Mutating a nanobody against a bacterial oxidoreductase

The target was an oxidoreductase from a Gammaproteobacteria bacterium.

Target sequence: MADQPRLRKPDTRTALAELLSQMRATFPLDAPDSRLCNLDCNGCSKKLLEFLEMQIEDWERRLGEGETPTFGDLEKLGRMARKIHRALVRNGVLSPDRNPEARS

Starting nanobody, numbered sequentially along the chain: DVQLVESGGGVVQPGGSLRLSCVASGYGFILFQMGWYRQAPGKEREKVAHIDIVGVIDYADSAKGRFTISRDESKNTVYLQMNSLRPEDTAAYYCRATSLSLKREYWGQGTLVTVSS

All structures and binding outcomes described here were computed, and none was measured.

The first mutant combined D52G and S101G and was predicted to be tolerated. The binder's Asp52, in CDR2, gave up a hydrogen bond to target Gln22 and a salt bridge to target Arg98, while position 101 in CDR3 only grazed the target before and after. The aspartate therefore seemed dispensable, although new packing of binder Leu100 on target Leu19 may have compensated. The starting design remained the parent sequence.

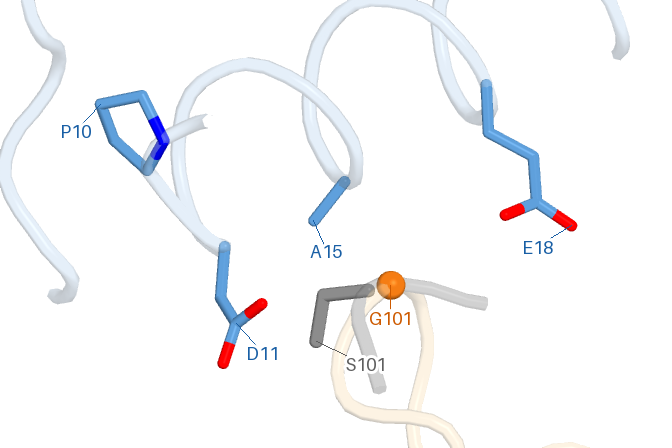
S101G near target Pro10, Asp11, Ala15 and Glu18, with the old side chain in gray, the new residue in orange and the target's residues in blue. In every panel, a dashed line is a polar contact in that particular model; the text counts only contacts that most of the models share.

With V54L and I57L in CDR2, computed binding went up. Binder Val54 had rested on target Gln22, Phe27 and His85; the longer leucine reached Gln22, Met23 and Thr26 and made a backbone hydrogen bond to His85. Binder Leu57 kept the main-chain hydrogen bonds to target Pro96 and Arg98 and added packing on Pro96. Either leucine may have improved the nonpolar fit, and both entered the parent sequence.

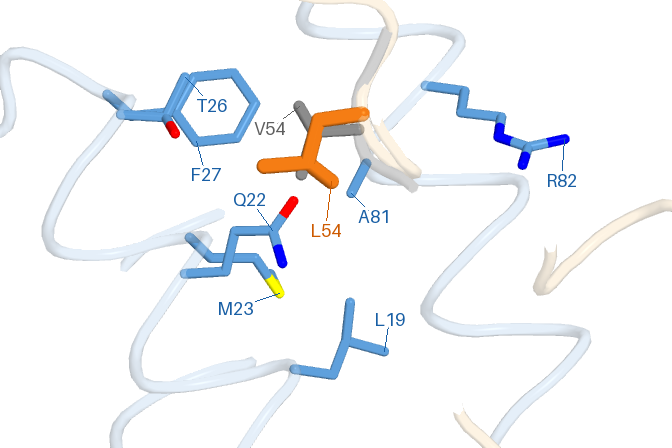
V54L among target Gln22, Met23, Thr26 and Phe27.

The mutant carrying D52N and L57H was less likely to bind, by the model, and was dropped. Binder Asn52 traded the salt bridge with target Arg98 for a hydrogen bond to target Thr26. Binder His57 lost the main-chain pairing with the target's Pro96 to Arg98 loop, and the nanobody shifted on the surface. Since the charge at 52 had been removed harmlessly before, the lost pairing seemed the likelier cause.

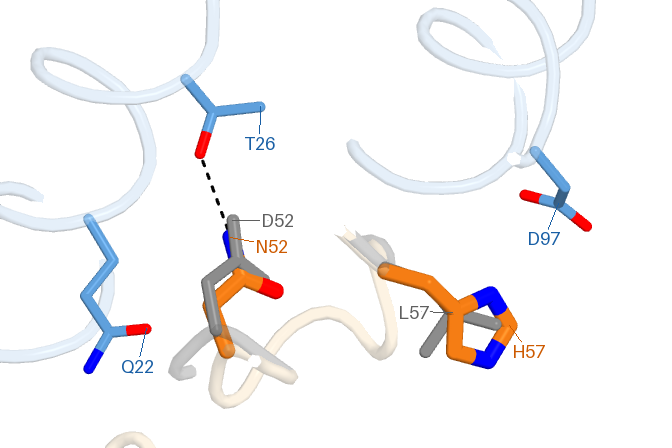
L57H and D52N near target Gln22, Thr26 and Asp97, with the old binder laid onto the new pose.

I30S, in CDR1, left computed binding about level and was not kept. The isoleucine had lain against Glu75, Arg79 and Arg82 on a target helix. Serine retained only the backbone hydrogen bond to Arg82, suggesting that this side-chain packing contributed little.

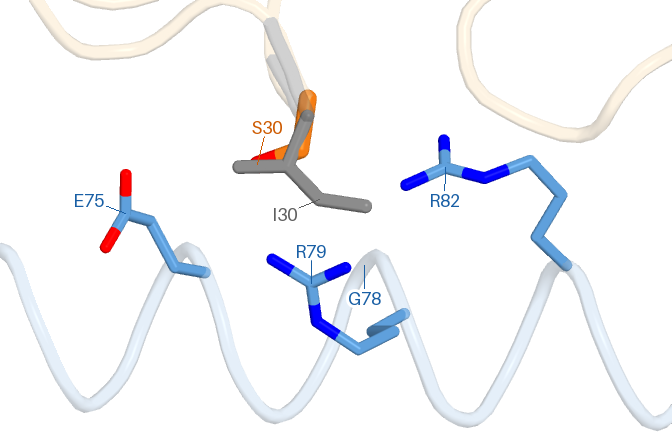
I30S beside target Glu75, Gly78, Arg79 and Arg82.

I53D was predicted to be severely damaging. The binder's Ile53 had made a backbone hydrogen bond to target Arg82, but the mutant could not be placed reliably on the target, so its contacts were unknown. A charge may have been costly near the nonpolar target Leu19, even with an arginine close by.

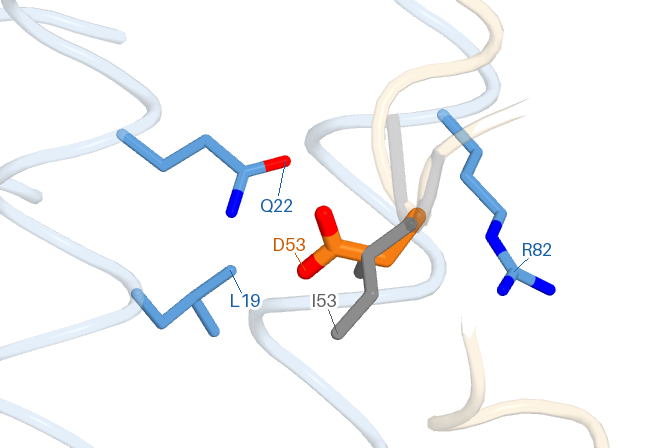
I53D laid onto the earlier design's pose, near target Leu19, Gln22 and Arg82.

Computed binding went down sharply with V56W and L102E. Binder Val56 had sat against target His85 and Arg98, whereas tryptophan left His85 and lay on Thr26, Asp97 and Arg98. In CDR3, Glu102 only brushed target Arg8, and binder Arg104 came close to that same positive charge. Excess bulk or charge repulsion could have been responsible, and neither mutation was kept.

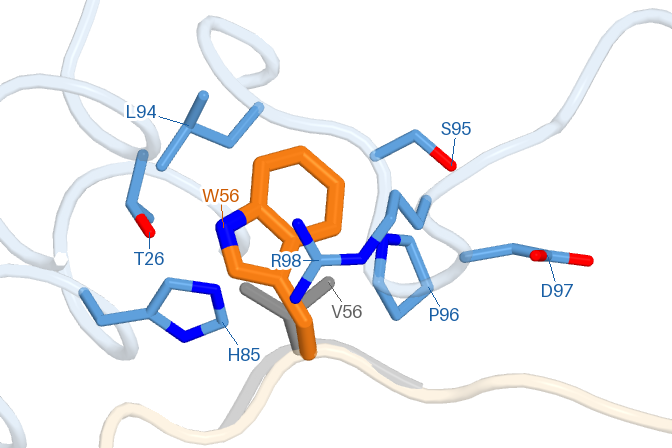
V56W with target Thr26, His85 and the loop from Leu94 to Arg98.

I53R together with G55Q made the nanobody far less likely to bind, by the model. No trustworthy arrangement of the complex emerged. In the parent sequence, Gly55 had lightly touched target His85 and Pro96, where glutamine may not have fitted. Both charges had now fared badly at binder position 53, consistent with a need for a nonpolar residue, though arginine was not tested alone.

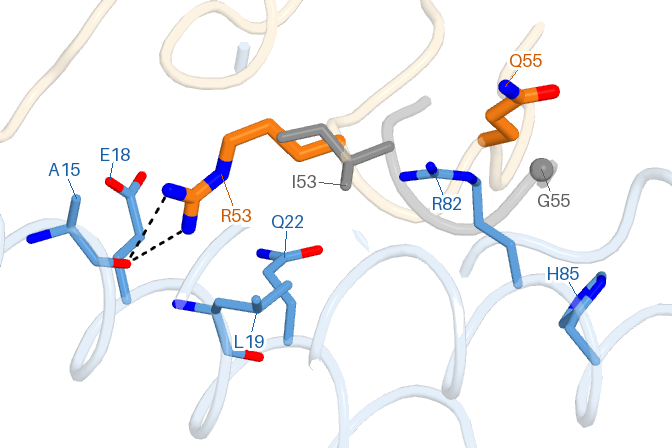
I53R and G55Q near target Glu18, Leu19, Gln22, Arg82 and His85.

The pair L54Q and S101I was predicted to be highly damaging, and the binding geometry was again uncertain. Binder Leu54 had packed against target Gln22, Met23 and Thr26, while binder Ser101 had made only glancing contact. A polar amide was plausibly a poor substitute for leucine in that groove, but an effect of Ile101 could not be excluded. The parent sequence stood.

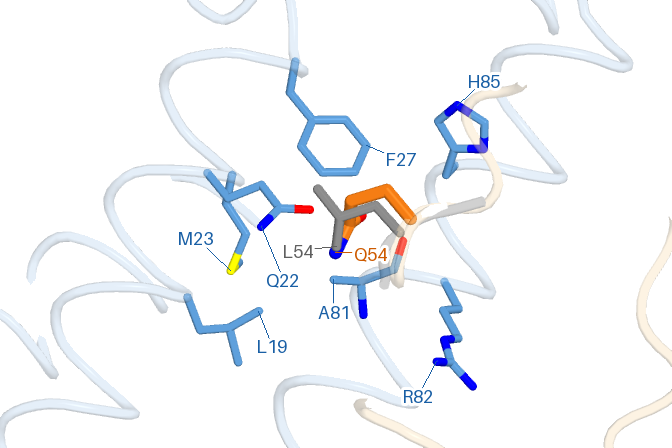
L54Q laid onto the earlier design's pose, among target Leu19, Gln22, Met23, Phe27 and His85.

V56N with L57F was predicted to be advantageous. Where valine had offered only packing, binder Asn56 formed a hydrogen bond to target His85 while lying against Pro96 and Arg98. Binder Phe57 preserved the main-chain pairing and extended its packing from target Pro96 to Asp97. A compact polar group and a broad ring apparently suited this site, though their contributions were not separated. This mutant became the parent sequence.

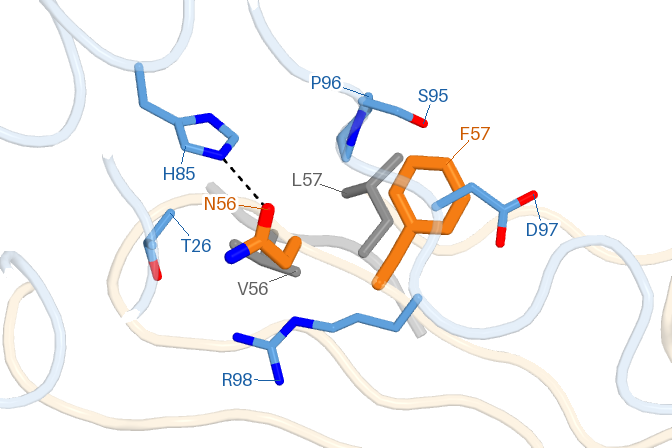
V56N and L57F beside target His85, Pro96, Asp97 and Arg98.

After N56S, the nanobody was about as likely to bind, by the model. Serine kept the hydrogen bond to target His85 and the packing on Arg98, losing that on Pro96, and binder Leu102 settled against target Pro10. Either small polar residue seemed adequate, and Asn56 stayed.

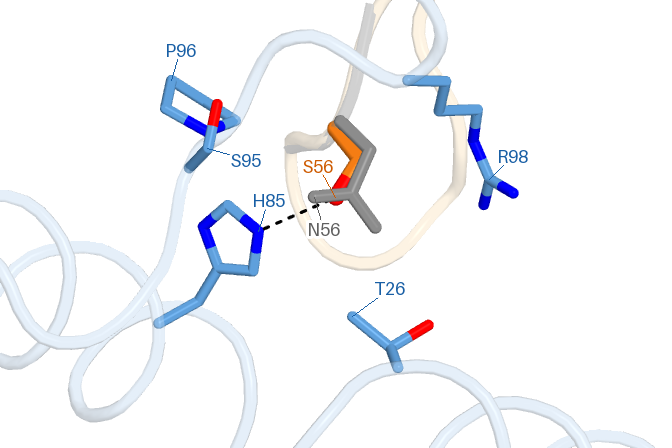
N56S near target Thr26, His85, Pro96 and Arg98.

L31Y sent computed binding down and was discarded. In CDR1, Leu31 had contacted target Leu74, and tyrosine reached target Ala15 and Phe71 as well, while binder Arg71 lost its packing on target Arg82. The contacts did not clearly explain the decline; the larger, more polar side chain may have suited this nonpolar patch less well.

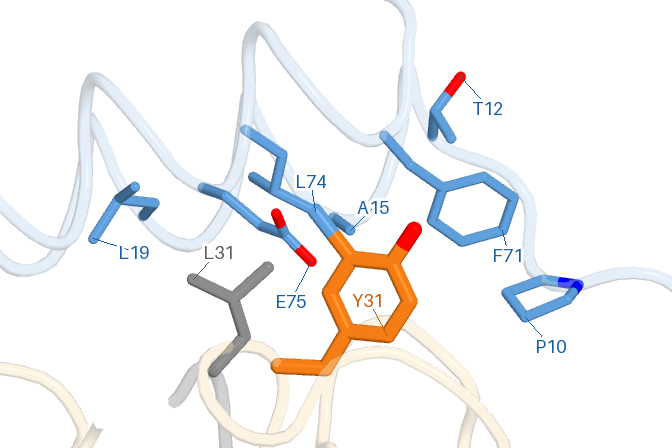
L31Y among target Ala15, Leu19, Phe71 and Leu74.

Combining G28D with D52M was predicted to be very damaging. Binder Gly28 had grazed target Glu75, and the aspartate held no stable contact, perhaps because the two acids repelled each other. Binder Met52 replaced the salt bridge to target Arg98 with simple packing. Binder Ile30 also lost its packing on target Glu75, and binder Asn56 its hydrogen bond to target His85. Given the earlier tolerance of Gly52, the new charge or the methionine's bulk seemed more suspect than the missing salt bridge.

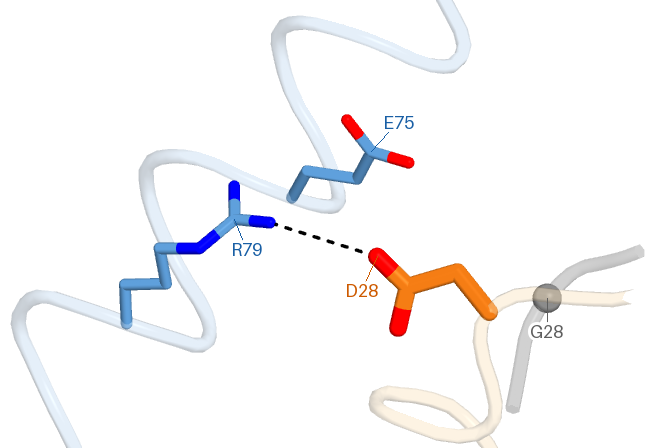
G28D near target Glu75 and Arg79, with the old binder laid onto the new pose.

D58N was predicted to be tolerated. Both side chains rested on target Asn99, so the charge at this CDR2 position appeared unimportant. The parent sequence was unchanged.

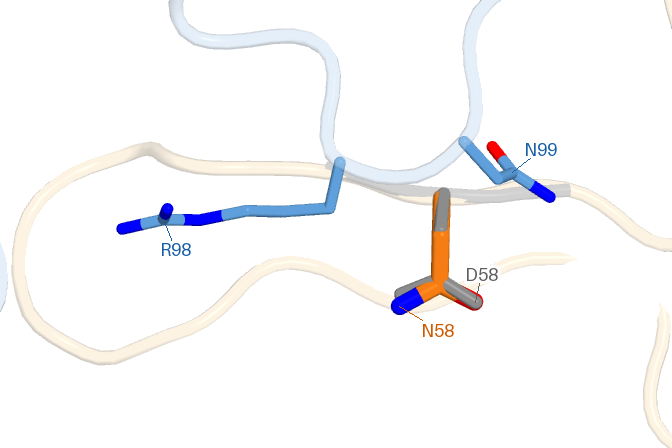
D58N beside target Arg98 and Asn99.

The L102T mutant was more likely to bind, by the model. In the parent sequence, Leu102 had no lasting contact, whereas threonine packed against target Pro10, and binder Lys64 gained contact with target Glu101. The shorter, more polar side chain may have been better suited to the edge of the interface. Thr102 was carried forward.

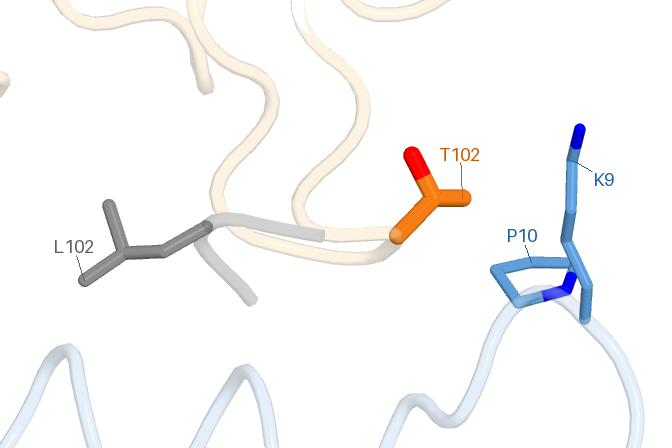
L102T near target Lys9 and Pro10, with the old binder laid onto the new pose.

Computed binding went up with L54F and S101Y, and both joined the parent sequence. Binder Phe54 kept the leucine's contacts and added target Leu19, Phe27, Ala81 and His85 to its packing, spanning the groove between two helices. Binder Tyr101 lay against target Pro10, Thr12, Phe71 and Leu74, a surface that serine had hardly reached. Binder Phe29 gained a backbone hydrogen bond to target Arg82, while binder Asn56 lost a hydrogen bond to target Thr26. Both rings probably buried more nonpolar surface, but neither could be credited alone.

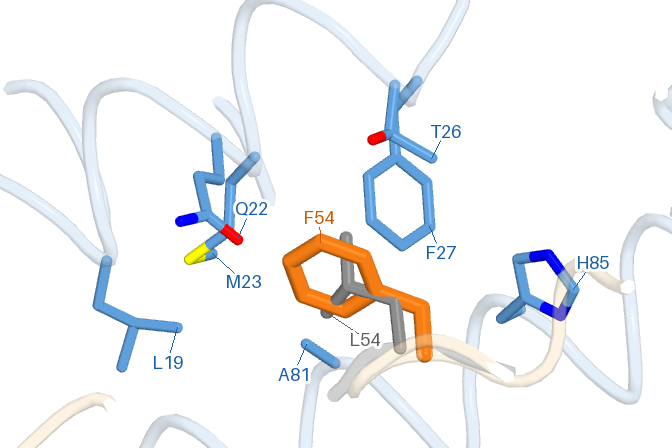
L54F among target Leu19, Gln22, Met23, Thr26, Phe27, Ala81 and His85.

F57Y made little difference to computed binding and was not adopted. Tyrosine reproduced the main-chain bonds to target Pro96 and Arg98 and the packing on Pro96 and Asp97, so its hydroxyl apparently added nothing.

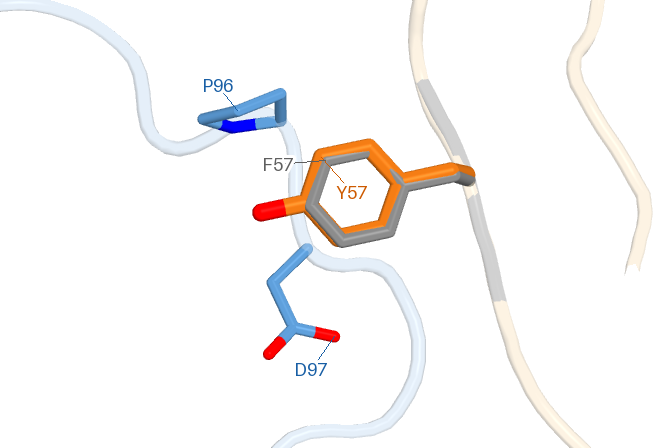
F57Y beside target Pro96 and Asp97.

The best design overall carried V54F, V56N, I57F, S101Y and L102T. By the model, it was far more likely to bind than the starting nanobody, and its interface was predicted with confidence.

Final sequence: DVQLVESGGGVVQPGGSLRLSCVASGYGFILFQMGWYRQAPGKEREKVAHIDIFGNFDYADSAKGRFTISRDESKNTVYLQMNSLRPEDTAAYYCRATSLYTKREYWGQGTLVTVSS

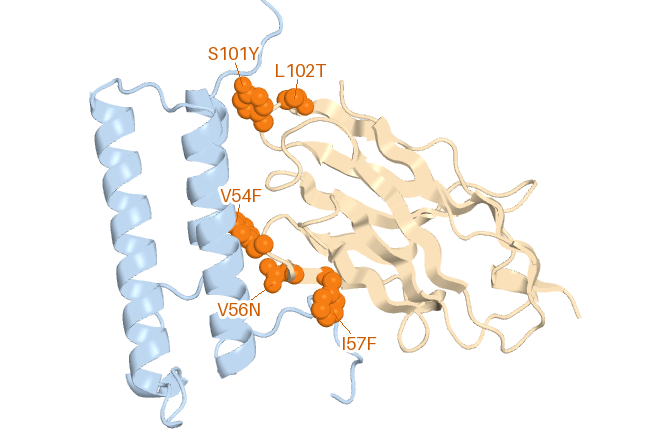
The whole final complex, with the target in pale blue, the binder in pale orange and the side chains that differ from the start as orange spheres.

Taken together, the predictions favored an interface centered on the binder's CDR2. Position 54 did best with a large nonpolar side chain in the target groove around Met23, Phe27 and Ala81, with isoleucine retained at 53. Binder position 56 suited a small polar residue able to hydrogen bond to target His85, and 57 suited phenylalanine or tyrosine, with its backbone paired to target Pro96 and Arg98. In CDR3, the favored combination placed tyrosine at 101 against target Phe71 and Leu74, and threonine at 102 against target Pro10. The backbones of binder residues 29, 30 and 53 held target Arg82.

The predictions were forgiving of serine at binder position 30, glycine at 52 and asparagine at 58. They disfavored a charge at 53 and tyrosine at 31. Less certainly, because these mutations came in pairs, they also argued against aspartate at 28, methionine at 52, glutamine at 54 or 55, tryptophan at 56, histidine at 57 and glutamate at 102.